Swapping side chains on a minibinder for CheW

Our target is the chemotaxis protein CheW: MGSLVTTRQAATAVEEEAQYLTFMLNGEMFAIGILGIKEIIEYGSLTVVPMMPAFVRGVINLRGAVVPVVDLSARFGRQNSDITRRSCVIIIEASTEDGQPQDIGLLVDNVSAVLEIPASQIEPPPNFGARIRADFISGMAKVDGKFVIVLEVEKVLSIDEMSSLAAAGQAPALDLDAH

We start from this 74-residue minibinder: HARAREPDGIYPFDDRFRIVEYRLRDGRVLYRLLPNDDPDDPGVIGAILYDDPEATAEQAAARFRRVFADRIAQ

Folding the sequences together gives this model.
């Protein structure tokens, strides 16, 4: 009786391979799973909203929905991102504590490449110290001699932070006329 | 180790830029607008993700000219 169950578990490992979009923050390369990305748009005019968390750059009107734009550099406790001609907003869908979908824009310095990373190639994160919370990071991969920080994008925002963003997204006082 | 995925298509845009196409496993299509002569880290001038598997480079080109005009004009 062979170990055919072991062979099936190896096939399950192949099912965990995913495509990733890479992007840059302050000279460091990050990756997020492509299946979680809804859109990529240019950084444009946004509306600053009072009472939002400091790492929220503002909101945009995306086809009638109010979408908060998170400055990932600021979210990681660093300085606000410098806006350049390469700046992009990556639209993701995250879930609130109630399982309701919430679209969020992630402000990044630029968008780079598409990678395919086998799950076996994602290593546990090394000790980053206090610079980036470990629960934001799914792991590390090495691509052409460079390290890529794989983010767990749904963990970048806490349940409390998601509740705050959801409340702002439903606020009727935000009469945005944006594109 | 992980490697950059090969594009599914590369299309001319103009003398300065090209469009790179990735057909994703979920049926979506990603287009990137890249400078022709920057092989190390060309920086993406723009990126468009289409939810339609029938998307074309011509659609992407038209949208890049309209939406990313300032970046293209530099």
């Amino acid at each position: 009786m062979g170990s055919l169950v072991t062979t099936r578990q190896a096939a399950t490992a192949v099912e965990e391979e995913a495509q990733y979009l890479t992007f840059m923050l302050n000279g460091e390369m990050f990756a997020i799973g492509i299946l979680g990305i809804k859109e990529i748009i240019e950084y444009g005019s946004l509306t600053v909203v009072p009472m939002m968390p400091a790492f929220v750059r503002g909101v945009i009107n995306l086809r009638g929905a109010v979408v908060p734009v998170v400055d990932l550099s600021a979210r990681f406790g660093r300085q606000n991102s410098d806006i350049t001609r390469r700046s992009c907003v990556i639209i993701i869908e995250a879930s609130t504590e109630d399982g309701q979908p919430q679209d969020i824009g992630l402000l990044v310095d630029n968008v780079s490449a598409v990678l395919e990373i086998p799950a076996s190639q994602i290593e546990p994160p090394p000790n980053f110290g206090a610079r980036i919370r470990a629960d934001f990071i799914s792991g590390m991969a090495k691509v052409d001699g460079k390290f890529v920080i794989v983010l767990e994008v749904e963990k970048v925002l806490s349940i409390d932070e998601m509740s705050s963003l959801a409340a702002a997204g439903q606020a009727p006082a935000l009469d945005l006329d944006a594109h | 180790h992980a490697r950059a995925r090969e594009p599914d298509g590369i299309y001319p845009f103009d003398d300065r830029f090209r469009i790179v196409e990735y057909r994703l496993r979920d049926g979506r299509v990603l287009y990137r607008l890249l400078p022709n002569d920057d092989p190390d880290d060309p920086g993406v001038i723009g990126a468009i993700l289409y939810d339609d598997p029938e998307a074309t480079a011509e659609q992407a080109a038209a949208r890049f000219r309209r939406v990313f005009a300032d970046r293209i004009a530099q």

Every structure and every change in binding I describe is computed, not measured in the lab.

The first trial pairs two swaps in the binder's third strand, R28->P and L30->P. Were the binder to take them on, the predicted result would be a large loss of binding. In the starting design, R28 hydrogen-bonds to the backbone of the target's I34 and I37, while L30 only grazes the target's L21, I40 and V114. The variant cannot be placed on CheW with confidence, so we have to infer the cause. Proline cannot make arginine's hydrogen bonds, and it lacks the backbone NH that strands use to pair, so two prolines may also damage the binder's sheet. The starting design remains our baseline, the best design so far.

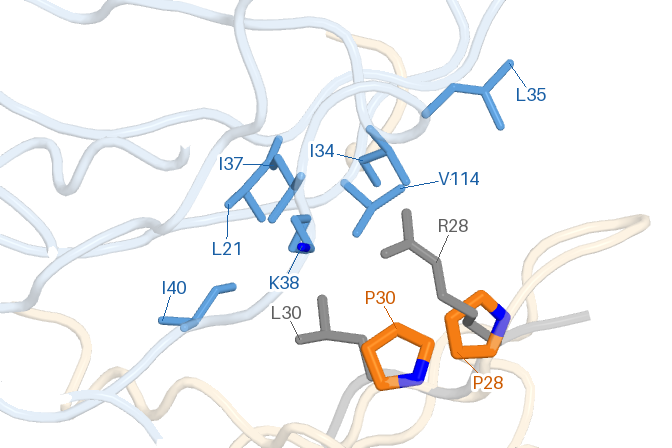
R28->P and L30->P are laid onto the earlier pose near target residues L21, I34, I37, I40 and V114, with old side chains in gray, new ones in orange and target residues in blue. Dashes in these pictures mark polar contacts in a single prediction; the description keeps to bonds found in a majority of the models.

Next comes V67->K, in the binder's helix. According to the prediction, this variant binds about as well as the baseline. Valine rests against the target's E42, and you might expect lysine to form a salt bridge there, but it only brushes E42 and nearby E39. Elsewhere, the binder's D41 gains a salt bridge to the target's R86, while the binder's R71 loses its packing there and its H1 loses a hydrogen bond to the target's Q121. These changes may cancel out, and we keep valine.

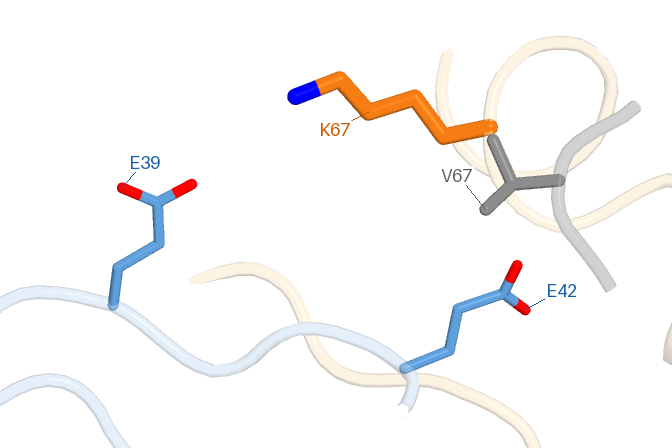
V67->K is shown with target residues E39 and E42.

Now take R28->M in the third strand together with R71->D in the helix. Here's my read of the prediction: probably a loss in affinity. Both arginines donate hydrogen bonds to the target's backbone, R28 at I34 and I37, and R71 at R85 and S87. Neither replacement side chain can do that, which may explain the loss, although the variant has no reliable pose to inspect. This trial cannot divide the blame, and neither swap is kept.

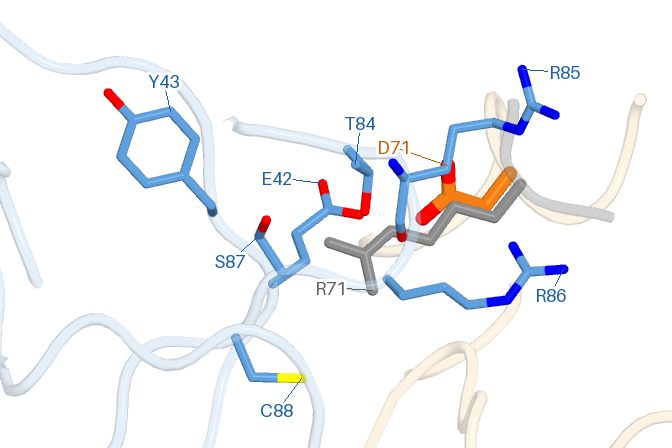
R71->D is shown with target residues E42, R85, R86 and S87.

Suppose we combine R3->M, in the binder's N-terminal loop, with R71->A. The expected result would be no real change in binding. A71 gives up the arginine's hydrogen bonds and keeps only glancing contact with the target's E42 and R85. Meanwhile M3 makes a backbone-to-backbone hydrogen bond with the target's E116, which R3 only skims. Either the gain offsets the loss or neither matters much. The baseline stands.

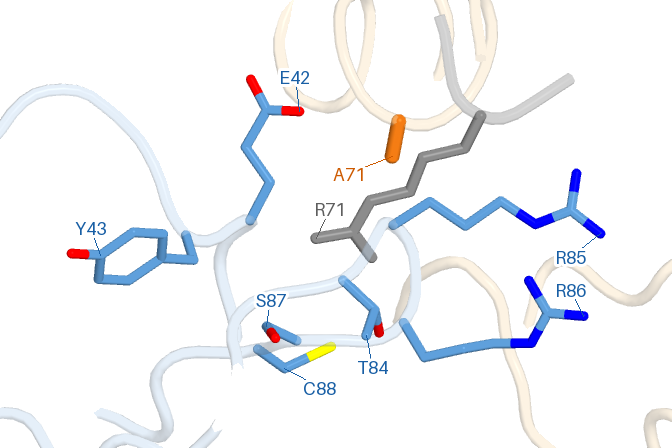
R71->A is shown with target residues E42, R85, R86 and S87.

We turn to L24->M, in the binder's second strand. The prediction has this variant binding much like the baseline. Leucine and methionine both lie against the target's I34, so this hydrophobic contact seems to accept either of two similarly sized side chains. The hydrogen bond from the binder's H1 to the target's Q121 disappears at no evident cost. Leucine stays.

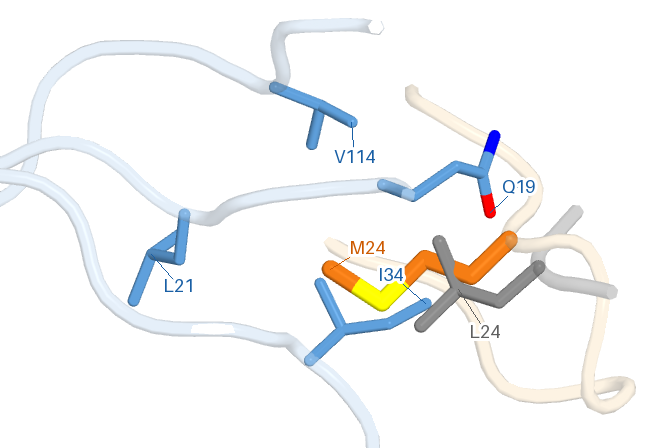
L24->M is shown with target residues Q19, L21, I34 and V114.

What about R5->E in the N-terminal loop, with L49->Y in the fourth strand? My read is a large predicted loss in affinity. The binder's R5 pairs its backbone with the target's V114, packs against V114 and E116, and forms a salt bridge with E116. Its L49 lies against the target's E39. The variant finds no trustworthy pose. A glutamate facing E116 would plausibly be repelled, and the bulkier tyrosine might fit poorly, but we cannot separate the two effects. We keep neither.

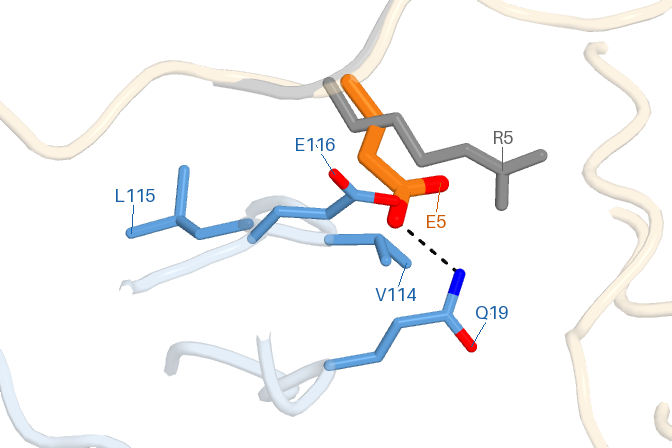
R5->E is shown with target residues Q19, V114, L115 and E116.

Consider Y22->N, in the second strand. Were the binder to adopt it, the result would be a large improvement in predicted binding. Both side chains sit against the target's V114, so the local contact does not explain the gain. Farther away, two salt bridges appear, from the binder's D41 to the target's R86 and from the binder's R71 to the target's E42, while the binder's R32 stops packing against the target's S112. Perhaps removing the large ring lets the binder settle differently. N22 goes into the baseline.

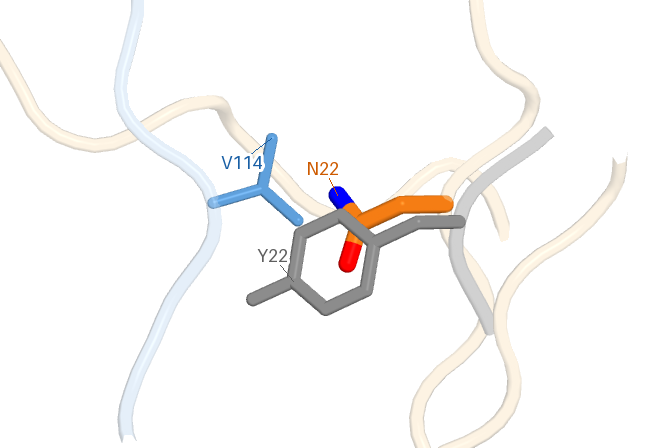
Y22->N is shown with target residue V114.

The next swap is P42->A, in the loop before the binder's fourth strand. According to the prediction, this variant binds better than the baseline. Proline has no consistent contact with CheW, and alanine only grazes the target's R86 and N110. The binder's D41 even loses its salt bridge to R86, so the contacts offer little explanation. One possibility is that a loop freed from proline's ring follows the target's surface more easily. We carry A42 forward.

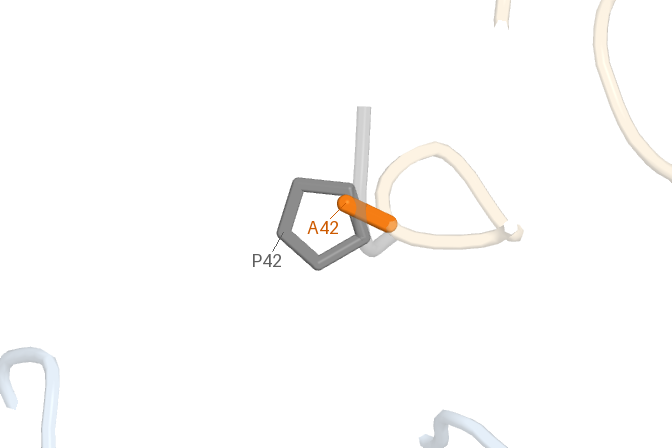
P42->A is shown, with no target residue close enough to be drawn.

Now we pair V44->A, in that same loop, with F68->Y in the helix. Here's my read: probably a gain in modelled affinity. Valine packs against the target's V111 and S112, whereas alanine makes a backbone-to-backbone hydrogen bond with V111, as though the smaller side chain lets the main chains approach. Tyrosine keeps phenylalanine's packing against the target's E42 and adds a hydrogen bond to its backbone. The binder's R32 also regains its packing against the target's S112. Either swap could be responsible, and both join the baseline.

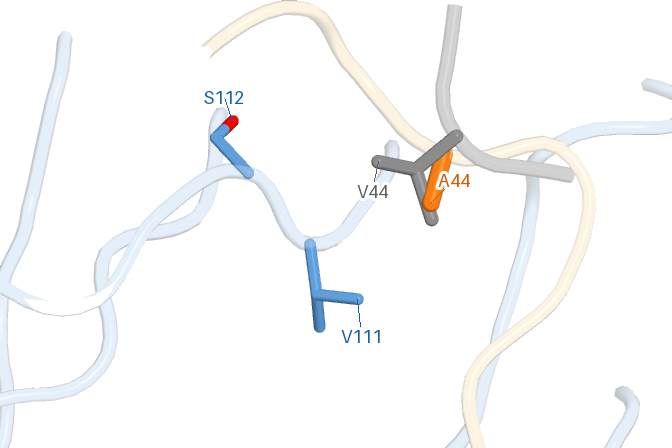
V44->A is shown with target residues V111 and S112.

Were the binder to take on L24->V and A42->R, we would expect a large loss of binding. The binder's L24 now spans the target's I34 and V114, but the shorter valine reaches only I34. At binder position 42, arginine trades alanine's faint contacts for equally faint ones with the target's R86 and N110. The binder's R23 gains a backbone hydrogen bond to the target's Q19, but its R5 and R32 lose their packing against the target's V114 and S112, respectively. Thinner hydrophobic contact, a positive charge near R86, or both could be the cause. We drop the pair.

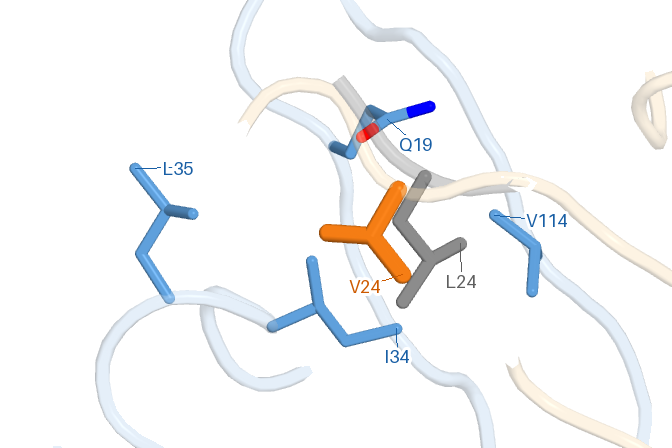
L24->V is shown with target residues Q19, I34, L35 and V114.

Back in the N-terminal loop, we try R5->K. The variant is predicted to bind about as well as the baseline. Lysine preserves the backbone hydrogen bond and packing with the target's V114, and it lies against the target's E116 without arginine's salt bridge. That bridge therefore looks dispensable, at least when the side chain stays long and positive. The baseline is unchanged.

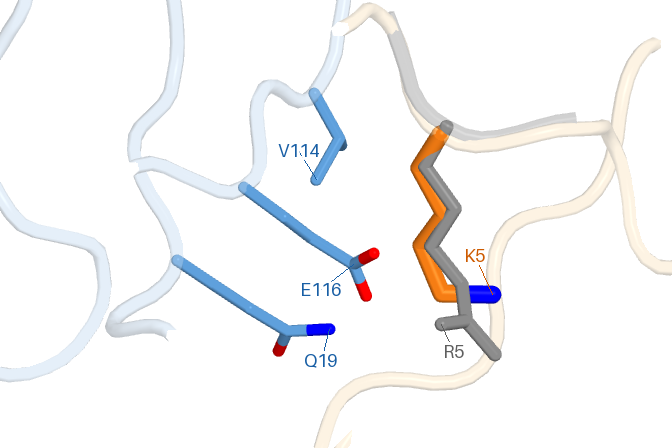
R5->K is shown with target residues Q19, V114 and E116.

Next is R25->S, in the loop between the binder's second and third strands. My read of the prediction is probably no real difference. The arginine looks busy: it hydrogen-bonds to the backbone of the target's E17, forms a salt bridge with E116, and holds Q19 through packing and a backbone hydrogen bond. Serine loses the first two contacts, keeps both with Q19 and adds another hydrogen bond to it. Holding the target's Q19 may be enough here. The swap is not carried forward.

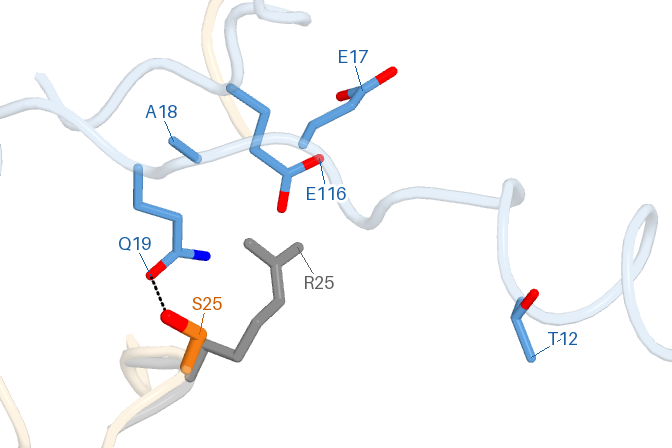
R25->S is shown with target residues E17, A18, Q19 and E116.

Were we to reverse that charge with R25->E, predicted binding would again be about the same. Glutamate also loses the links to the target's E17 and E116, but it retains the packing and backbone hydrogen bond with Q19 and adds a bond to Q19's backbone. Positive, neutral and negative side chains all fare alike, which suggests that charge matters little at this position. R25 stays.

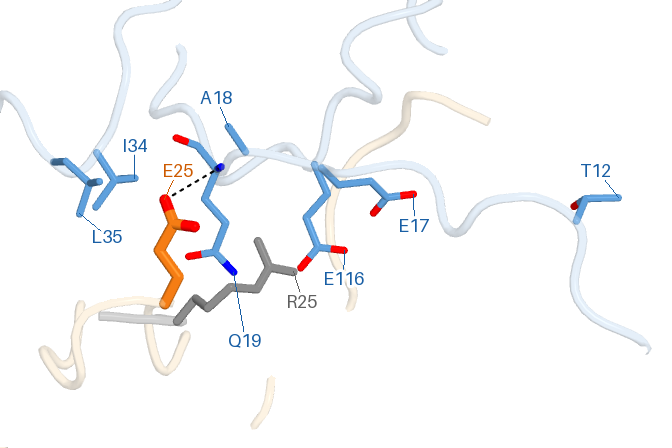
R25->E is shown with target residues E17, A18, Q19 and E116.

Now we put A4->I together with R5->K in the N-terminal loop. According to the prediction, this variant binds better than the baseline. Alanine only skims the target's V114, L115 and V143, while isoleucine packs against L115 and V143. Lysine behaves as before, and the binder's A2 loses a backbone hydrogen bond to the target's Q121. Since R5->K alone makes no real difference on this same baseline, the gain probably comes from isoleucine covering that hydrophobic patch. Both swaps are carried forward.

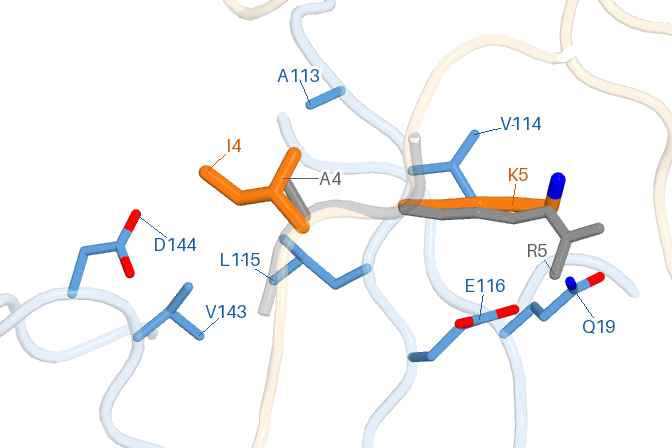
A4->I and R5->K are shown with target residues V114, L115, E116 and V143.

How about A44->S with Y68->F? Here's my read: probably no real difference in computed affinity. Serine keeps the backbone pairing with the target's V111 and adds a side-chain hydrogen bond to the same backbone. In this baseline, the binder's Y68 simply packs against the target's E42, and phenylalanine does likewise. That hints that a small residue at 44 matters more than a hydroxyl at 68, though paired swaps could mask each other. We keep A44 and Y68.

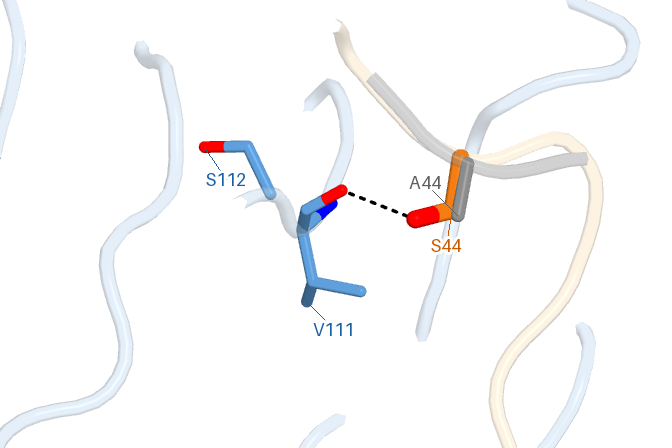
A44->S is shown with target residues V111 and S112.

If the binder's helix took on R71->Y, the expected result would be little change in binding. Arginine hydrogen-bonds to the backbone of the target's R85 and S87 and packs against R85, which tyrosine hardly reaches. The binder's I45 loses its packing against R85 as well. Together with the alanine trial, this suggests that R71 contributes less than its contacts imply. The earlier loss with R28->M and R71->D may thus reflect position 28, or a cost specific to aspartate. The baseline holds.

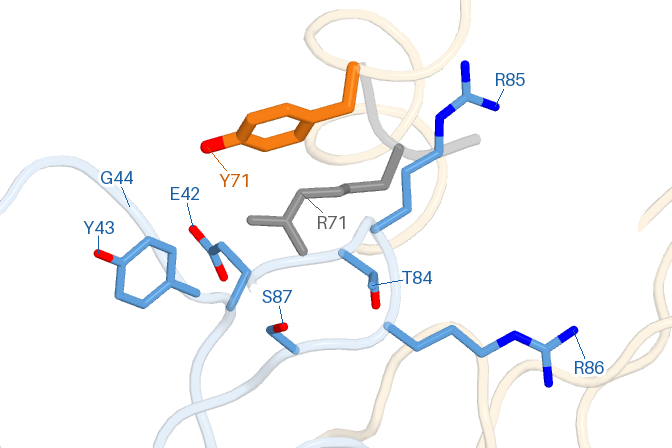
R71->Y is shown with target residues E42, R85, R86 and S87.

Take R23->H in the second strand, with V67->R in the helix. The prediction puts this variant about level with the baseline. Neither residue at binder position 23 makes a lasting contact with CheW. R67 keeps valine's packing against the target's E42 and adds a salt bridge, whose benefit may be offset by the cost of taking both charges away from water. Neither swap is kept.

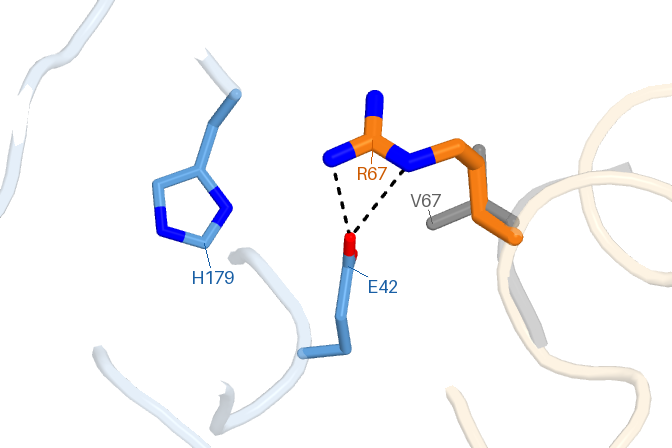
V67->R is shown with target residues E42 and H179.

The best design of the series carries A4->I, R5->K, Y22->N, P42->A, V44->A and F68->Y. It has a confidently modelled interface and is predicted to bind far better than the start. Here is its sequence: HARIKEPDGIYPFDDRFRIVENRLRDGRVLYRLLPNDDPDDAGAIGAILYDDPEATAEQAAARFRRVYADRIAQ

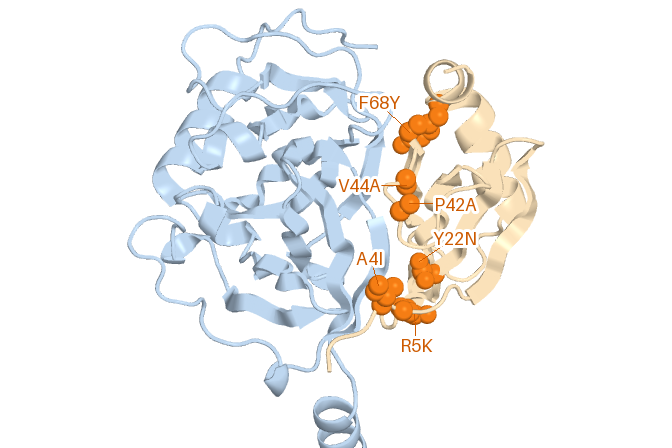
The whole final complex is shown with the target in pale blue, the binder in pale orange and the side chains that differ from the start as orange spheres.

So what does CheW want from a binder? The predictions favor backbone pairing, from binder positions 3, 5 and 44 to the target's E116, V114 and V111, supported by hydrophobic contact. They favor isoleucine at 4 against the target's L115 and V143, and leucine or methionine at 24 against its I34. Elsewhere on the binder, they prefer asparagine to tyrosine at 22 and alanine to proline at 42. They accept arginine or lysine at 5, alanine or serine at 44, and phenylalanine or tyrosine at 68. Every well-ranked design retains R28, with its hydrogen bonds to the target's backbone in the best one intact.

The changes to avoid, each seen only as part of a pair, are prolines in the third strand, loss of R28, glutamate at 5, valine at 24, arginine at 42, and possibly tyrosine at 49 or aspartate at 71. Binder positions 25, 67 and 71 otherwise tolerate the swaps tried, and gaining a salt bridge at 67, or losing one at 25, does little to predicted binding.